The target was dual specificity protein phosphatase 23 from Unionidae, possibly a single domain of it.

Target sequence: MASSSSKMPKNFSWVIDERLCGMGFPGQCENIMYLLENNVKCLISLSPEREPPVQDFKDLDFIPVKVLDFTPPSQEQIDHCLEVISKANIEGKAVGVHCAHGQGRTGTVLACYLVKFLNYSAKDAIQKIRLLRPGSIETSEQEQAIRDFDKRIHSPTD

Its site consisted mostly of loops, mixing charged side chains with aromatic and other nonpolar ones. The minibinder had 65 residues and met the site with two helices.

Starting binder sequence: SLDELEKIRDILFDILHGPIRFAFRKAKKEGDPELAKKAEKLGKETSQKFADLSEFIEEERKKQQ

Structure prediction before any mutation:
């Protein structure tokens, strides 16, 4: 560690300061070092096509949630991601969410976080995430997954 | 051979994250919804084939251990 410096992952930014960030594929060990230095001690990986170099970083909780590129996470996968984020935040850990580019799949999960925990509508959440992270939420199916989630979360419980 | 299938898998990865992604993004930026839909469909299909081939290779490699 002392012989190399950390490096911010591509397309890294905070959605909720000190609690939740998004990024593209963090393919360098220096990227993982950067995450740990910023208290991002939980990483949700949405891209089954490549695994980041996390094997030697014991302080990082690595949570694979395999979502095919160009598709949305399932409603069950969205629920799982949000539960992981909530639990990690209670433990004082920030959470990062990544896919290949930090846009489509990542943006979908981040928007659903706003819907559930900040009481955004799907429309407002999509708009907010795209403002914070340009290019986010790439396909109509990804948008629809956020709308389906909003409807499900804000429906009467019966 | 499995070596050849691995080369094909790598090619699928490259076209998915290169030309397919580029075509999709460009079509959306230029307001060409028909081309964007075709590129999106191709991206979904290629993602699925990549995943299927990756799973097959992984299983076959286990048999050779």
């Amino acid at each position: 560690m002392a012989s190399s410096s950390s490096k911010m992952p591509k397309n890294f930014s905070w959605v909720i300061d000190e609690r939740l960030c998004g990024m593209g594929f963090p393919g360098q060990c220096e990227n993982i070092m950067y995450l740990l230095e910023n208290n991002v001690k939980c990483l949700i990986s949405l891209s089954p096509e490549r695994e980041p170099p996390v094997q030697d970083f014991k302080d990082l909780d690595f949570i694979p949630v395999k979502v095919l590129d160009f598709t949305p996470p399932s409603q069950e996968q969205i629920d799982h991601c949000l539960e992981v984020i909530s639990k990690a935040n209670i433990e004082g850990k920030a959470v990062g969410v990544h896919c290949a580019h930090g846009q489509g799949r990542t943006g979908t999960v981040l928007a659903c976080y706003l819907v559930k925990f900040l009481n955004y509508s799907a429309k407002d959440a999509i708009q907010k995430i795209r403002l914070l992270r340009p290019g986010s939420i790439e396909t109509s199916e990804q948008e629809q997954a956020i709308r389906d989630f909003d409807k499900r979360i804000h429906s009467p419980t019966d | 051979s499995l070596d050849e299938l691995e080369k094909i898998r790598d090619i699928l990865f490259d076209i998915l994250h290169g030309p397919i992604r580029f075509a999709f993004r460009k079509a959306k930026k230029e307001g060409d919804p028909e081309l964007a839909k075709k590129a999106e469909k191709l991206g979904k299909e290629t993602s699925q084939k990549f995943a299927d081939l990756s799973e097959f290779i992984e299983e076959e490699r286990k048999k050779q251990q």

All structures and binding outcomes here were computed, and none was tested by experiment. Each variant was made by swapping binder residues in the running best.

## Variant 1: p.Glu40Lys/p.Phe50Leu

On binder helix 2, Glu40 touched target Thr139 near the like-charged Glu141, and Phe50 touched target Glu49. Relative to the starting design, the pair strengthened the predicted association and was carried forward. Lys40 met target Phe70 and formed a salt bridge with Glu141, while Leu50 still touched target Glu49. Turning repulsion into attraction plausibly helped, though neither swap was tried alone.

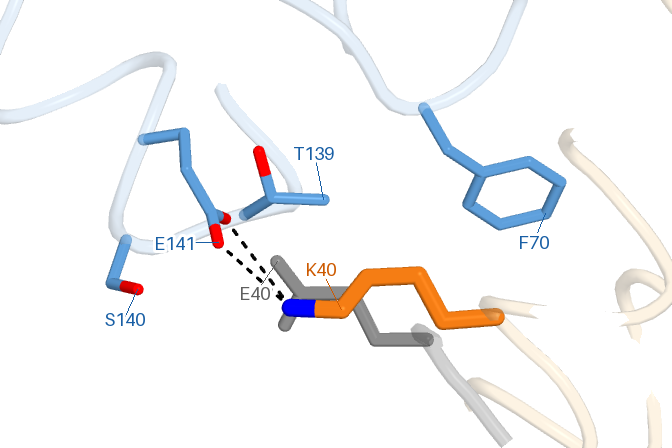
Swap p.Glu40Lys, with the old side chain gray, the new one orange, and target Phe70, Thr139, Ser140 and Glu141 blue. In every panel, a dashed line is a polar contact in that particular model; the description keeps to bonds found in a majority of the models.

## Variant 2: p.Lys7Glu

Lys7, on binder helix 1, had no stable target contact. The swap left the binder about equally potent in prediction and was not kept. Glu7 also found no partner, which probably explained why reversing the charge mattered little.

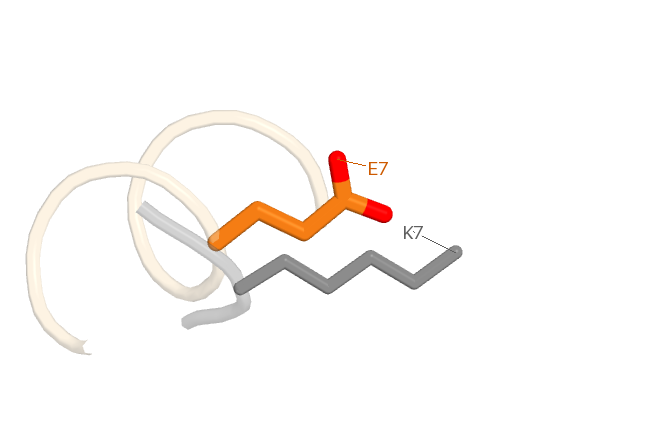
Swap p.Lys7Glu, with no target residue near enough to draw.

## Variant 3: p.Ser54Leu

Ser54, on binder helix 2, hydrogen-bonded to the backbone of target Glu49. Predicted affinity decreased against the running best, so serine stayed. Leu54 only grazed target Pro48 and Glu49, apparently a poor exchange for the hydroxyl's bond.

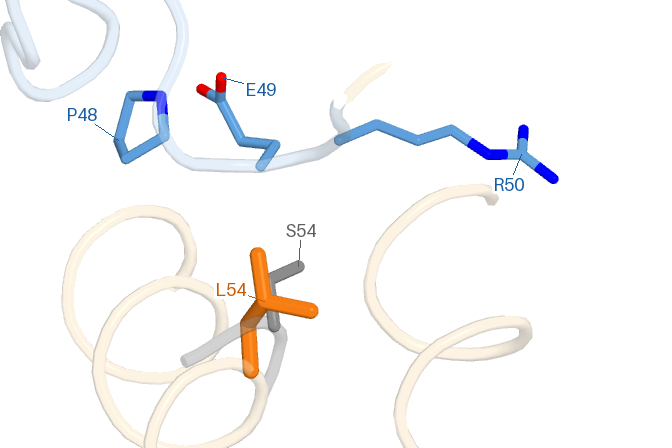
Swap p.Ser54Leu beside target Pro48, Glu49 and Arg50.

## Variant 4: p.Asp52Asn/p.Glu58Lys

On binder helix 2, Asp52 had no lasting target contact, and Glu58 lay near the similarly negative target Glu51. Modelled binding improved, and both swaps were kept. Asn52 remained unengaged, while Lys58 formed a salt bridge with target Glu51, and binder Glu55 gained one with target Lys66. The charge reversal seemed the likelier cause, but it was not isolated.

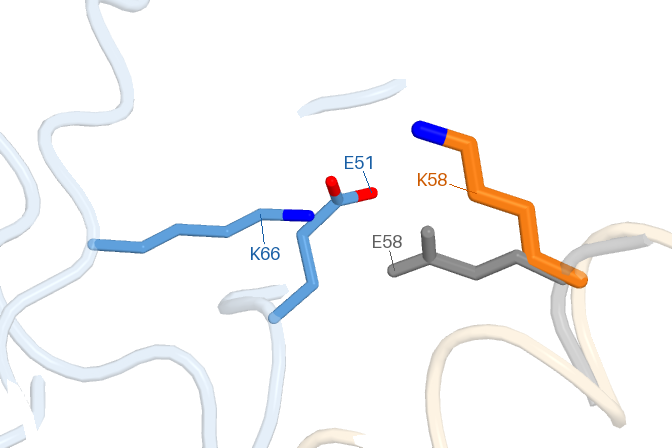
Swap p.Glu58Lys with target Glu51 and Lys66.

## Variant 5: p.Leu50Asn/p.Ser54Lys

Binder Leu50 rested against target Glu49, whose backbone bonded to binder Ser54. Following the swaps, predicted binding was greatly reduced, and both were dropped. Asn50 kept its contact, and Lys54 bonded instead to the target's Pro48 backbone and paired with Glu51. Binder Arg9 and Asp10 lost touch with target Arg50. That loss, the displaced backbone bond or the added polarity at position 50 could each have contributed.

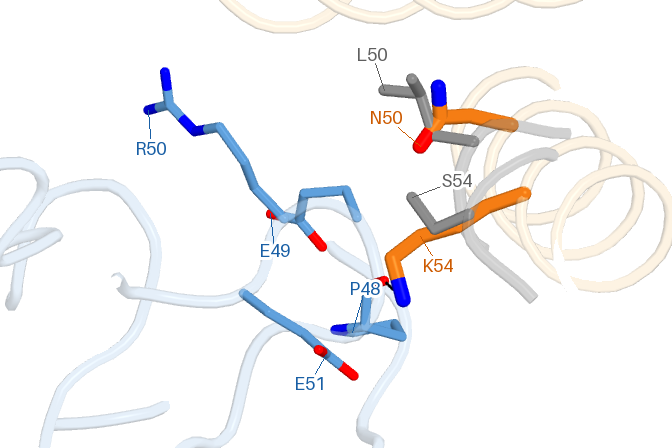
Swaps p.Leu50Asn/p.Ser54Lys along target Pro48 to Glu51.

## Variant 6: p.Phe24Met/p.Lys44Tyr

Binder Phe24, on helix 1, touched target Phe70 and Thr139, while binder Lys44, on helix 2, touched target Phe70 and Thr71. The pair greatly weakened the predicted association and was discarded. The binder could not be placed reliably, so there were no new contacts to interpret.

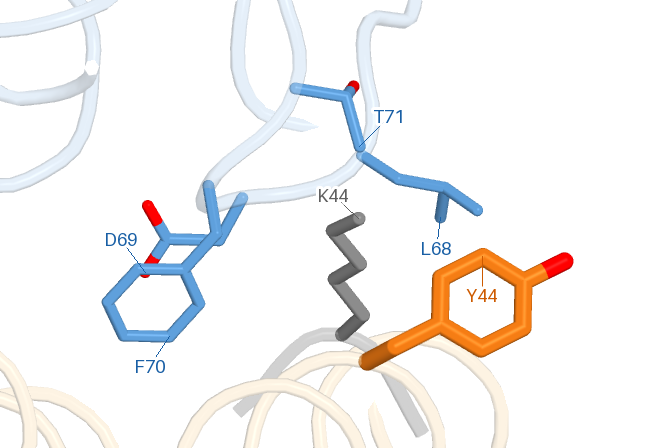
Swap p.Lys44Tyr with target Leu68, Asp69, Phe70 and Thr71.

## Variant 7: p.Arg21His

Arg21, on binder helix 1, formed salt bridges with target Asp69 and Glu138 and touched Phe70 and His101, but lay near the target's positive Arg105. The swap made the binder more potent in prediction and was kept. His21 hydrogen-bonded to target Asp69 and nestled against Asp69, Phe70 and His101, while binder Ile20 regained contact with target Phe70. A compact, mostly neutral ring probably filled this spot without the repulsion.

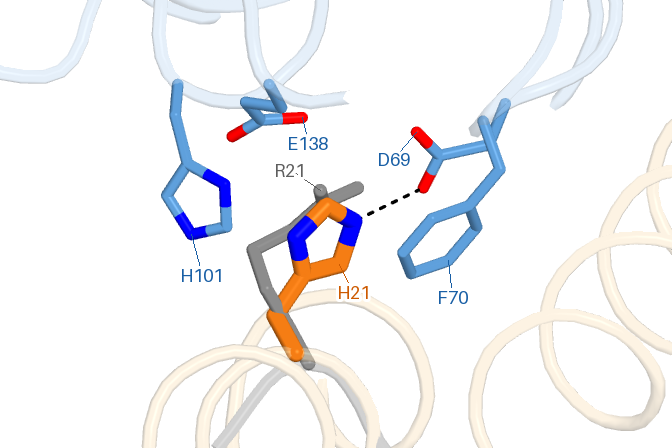
Swap p.Arg21His among target Asp69, Phe70, His101 and Glu138.

## Variant 8: p.Phe13Asp/p.Ser47Glu

Binder Phe13, on helix 1, lay against target Phe25, Glu49 and Arg50. Binder Ser47, on helix 2, touched target Leu68 and hydrogen-bonded to Glu49 and the Asp69 backbone. Predicted affinity fell sharply, and neither swap was kept. Asp13 and Glu47 formed salt bridges with target Arg50 and Arg105, respectively, but the aromatic packing vanished and Glu47 approached the target's acidic Glu49 and Asp69. Together, those costs likely outweighed the bridges.

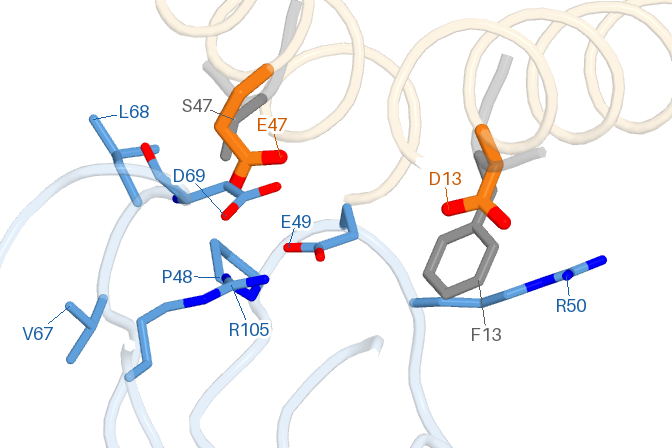
Swaps p.Phe13Asp/p.Ser47Glu with target residues including Glu49, Arg50, Asp69 and Arg105.

## Variant 9: p.Arg9Trp

Arg9, on binder helix 1, touched target Arg50 despite their shared charge. Modelled binding worsened greatly, so arginine stayed. Trp9 contacted target Glu49 and Arg50, but binder Asp10, Phe13 and His17 lost links to target Arg50, Phe25 and Asp69, respectively. The bulky ring may have unsettled its neighbours.

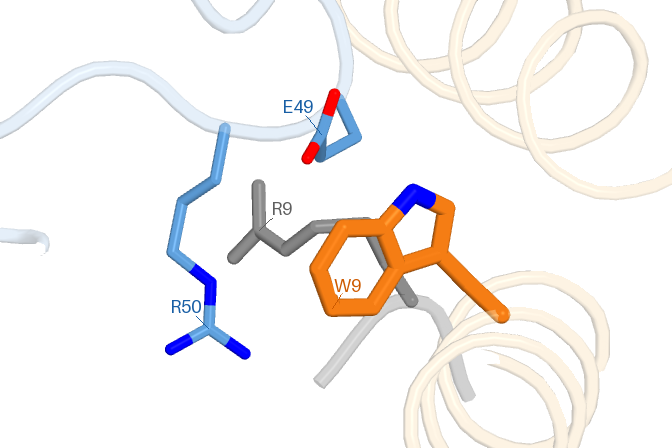
Swap p.Arg9Trp beside target Glu49 and Arg50.

## Variant 10: p.Phe24Leu

Binder Phe24 spanned target Phe70 and Thr139. Following the swap, predicted binding was much reduced, and phenylalanine was retained. Leu24 reached only target Phe70, which binder Lys40 no longer touched. The position seemed to need the breadth of an aromatic ring as well as hydrophobicity.

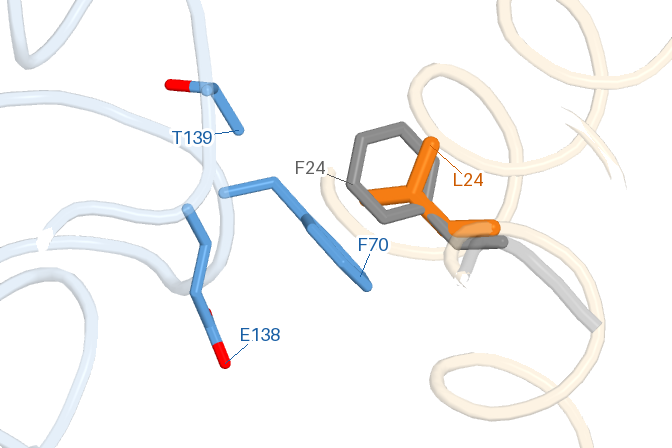
Swap p.Phe24Leu with target Phe70, Glu138 and Thr139.

## Variant 11: p.His21Asn

Binder His21 bonded to target Asp69 and leaned on Phe70 and His101. The swap weakened the predicted association and was dropped. Asn21 touched only target His101, although binder Arg25 gained bonds to target Gln103 and Glu138. Avoiding a positive charge was apparently insufficient without histidine's packing and hydrogen bond.

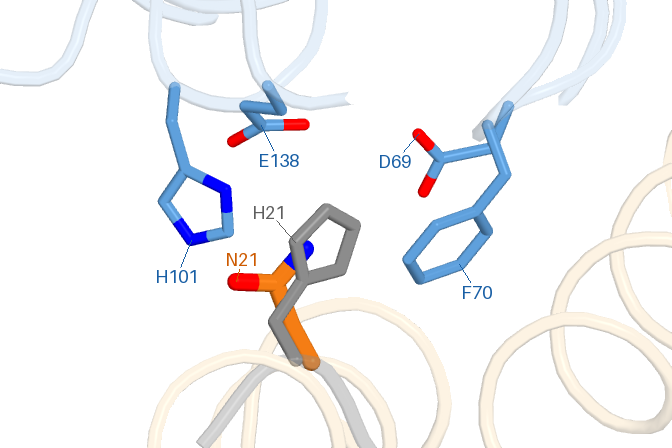
Swap p.His21Asn among target Asp69, Phe70, His101 and Glu138.

## Variant 12: p.Ala51Phe

Ala51, on binder helix 2, sat against target Pro48. The swap was predicted to make the binder far less potent and was rejected. Phe51 met target Lys66 instead, and binder Ser47 lost its hold on target Glu49. The ring probably did not fit where the methyl had.

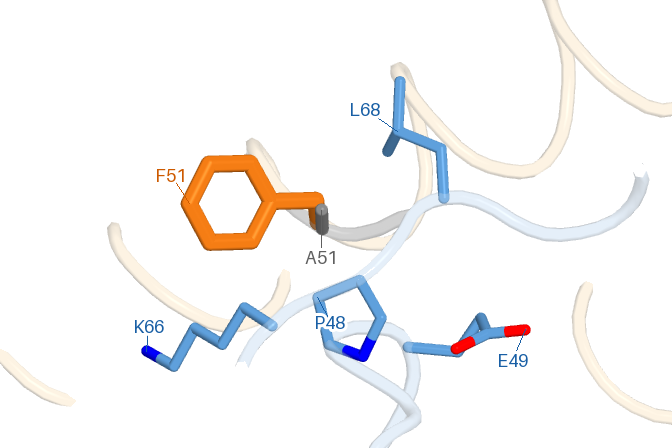
Swap p.Ala51Phe near target Pro48, Glu49, Lys66 and Leu68.

## Variant 13: p.Asp10Glu

Asp10, on binder helix 1, formed a salt bridge with target Arg50. Predicted affinity was roughly maintained, and the running best stood. Glu10 preserved the bridge and added some packing, suggesting that either acid could serve.

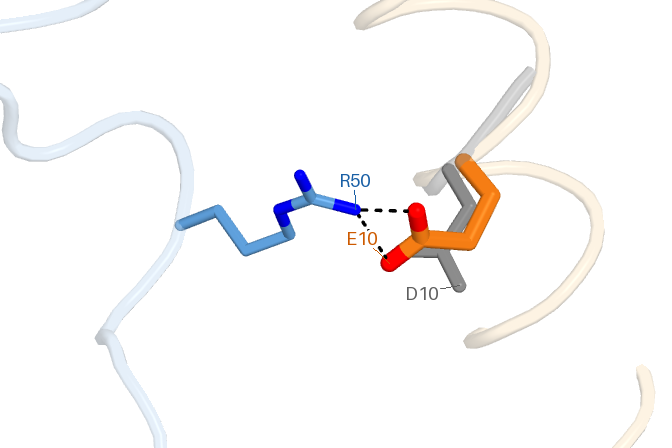
Swap p.Asp10Glu beside target Arg50.

## Variant 14: p.Glu55Ser

Glu55, on binder helix 2, paired with target Lys66. Modelled binding held about level, and the swap was not adopted. Ser55 made no persistent contact, so the lost salt bridge had probably contributed little.

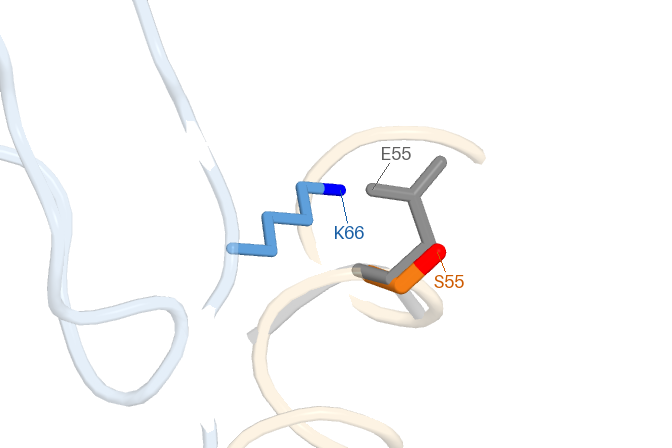
Swap p.Glu55Ser with target Lys66.

## Variant 15: p.Leu16Asn

Leu16, on binder helix 1, rested against target Glu49 and Asp69. Following the swap, computed binding was reduced, so leucine stayed. Asn16 hydrogen-bonded to target Asp69 but gave up the packing. Even beside acidic residues, a close nonpolar fit seemed worth more than a new polar bond.

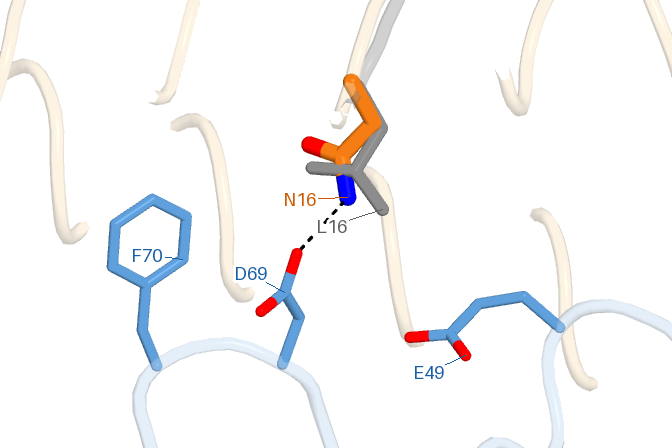
Swap p.Leu16Asn near target Glu49, Asp69 and Phe70.

## Variant 16: p.Ser54Tyr

Binder Ser54 still bonded to the backbone of target Glu49. The swap weakened the modelled association and was discarded. Tyr54 lay along target Glu49, Arg50 and Glu51 without that bond. Leucine and lysine had lost it too, pointing to a need for serine's short reach and hydroxyl.

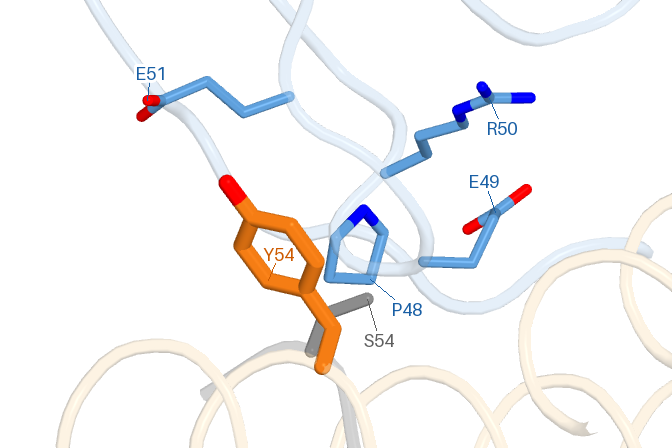
Swap p.Ser54Tyr along target Pro48 to Glu51.

## Variant 17: p.Asp10Ser/p.Ala51Ile

Binder Asp10 paired with target Arg50, and binder Ala51 touched target Pro48. The swaps left the binder far less potent in prediction and were dropped. Ser10 had no steady partner, Ile51 touched target Pro48 and Leu68, and binder Ser47 lost packing with target Glu49. Crowding at position 51 would echo the phenylalanine result, but the missing salt bridge could also have mattered.

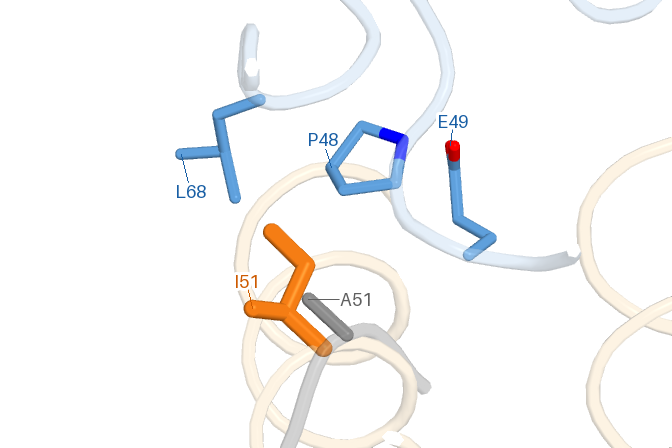
Swap p.Ala51Ile near target Pro48, Glu49 and Leu68.

## Variant 18: p.Lys28Arg

Lys28, on binder helix 1, hydrogen-bonded to the backbone of target Glu138. Predicted affinity was essentially maintained, and lysine stayed. Arg28 made the same bond, so either donor appeared adequate.

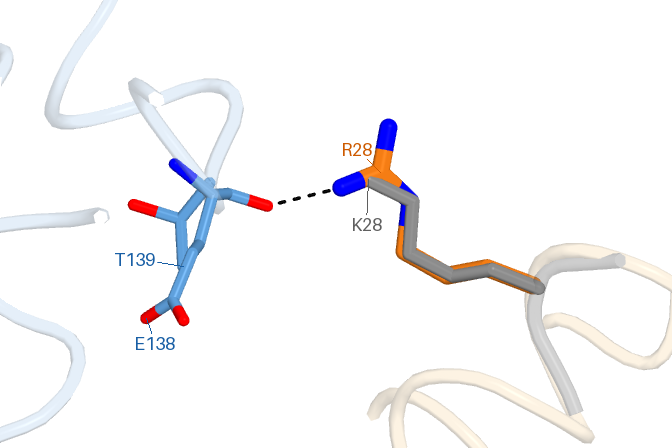
Swap p.Lys28Arg beside target Glu138 and Thr139.

## Variant 19: p.His17Ala

His17, on binder helix 1, touched target Glu49, Ala100 and His101, bonding to Asp69 and, through backbone, to His101. Modelled binding improved, and the swap was kept. Ala17 retained the packing and backbone bond with target His101, and binder Phe24 gained contact with target Glu138. Less bulk may have let the helix settle, though the contacts did not clearly explain the gain.

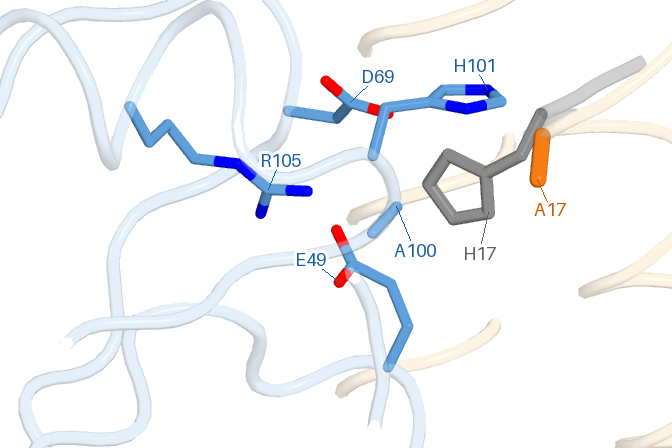
Swap p.His17Ala among target Glu49, Asp69, Ala100, His101 and Arg105.

## The resulting design

Variant 19 was the overall best, carrying p.His17Ala/p.Arg21His/p.Glu40Lys/p.Phe50Leu/p.Asp52Asn/p.Glu58Lys. It was predicted to bind far better than the start, with a confidently modelled interface.

Final binder sequence: SLDELEKIRDILFDILAGPIHFAFRKAKKEGDPELAKKAKKLGKETSQKLANLSEFIKEERKKQQ

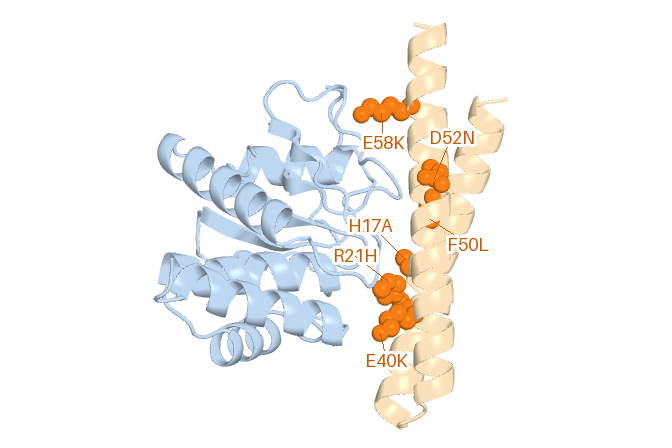
The final complex, with the target pale blue, the binder pale orange and side chains that differ from the start as orange spheres.

## What the target wanted

The predictions favored surrounding target Phe70 with binder Ile20, a histidine at 21, an aromatic Phe24 and lysines at 40 and 44. Around target Glu49 and Arg50, they favored binder Arg9 and a nonpolar Leu16, and probably an aromatic Phe13 and an acid at 10. Small side chains suited binder positions 17 and 51 (alanine) and 54 and probably 47 (hydrogen-bonding serine). Positive charges at binder 40 and 58, facing target Glu141 and Glu51, accompanied predicted gains, though only in paired swaps. Binder positions 7, 28 and 55 tolerated the changes tried.

The predictions argued against bulk at binder 51 and 54, tryptophan at 9, leucine at 24, asparagine at 16 or 21, and probably acids facing the target's own. New salt bridges or hydrogen bonds generally failed to compensate when close packing was lost.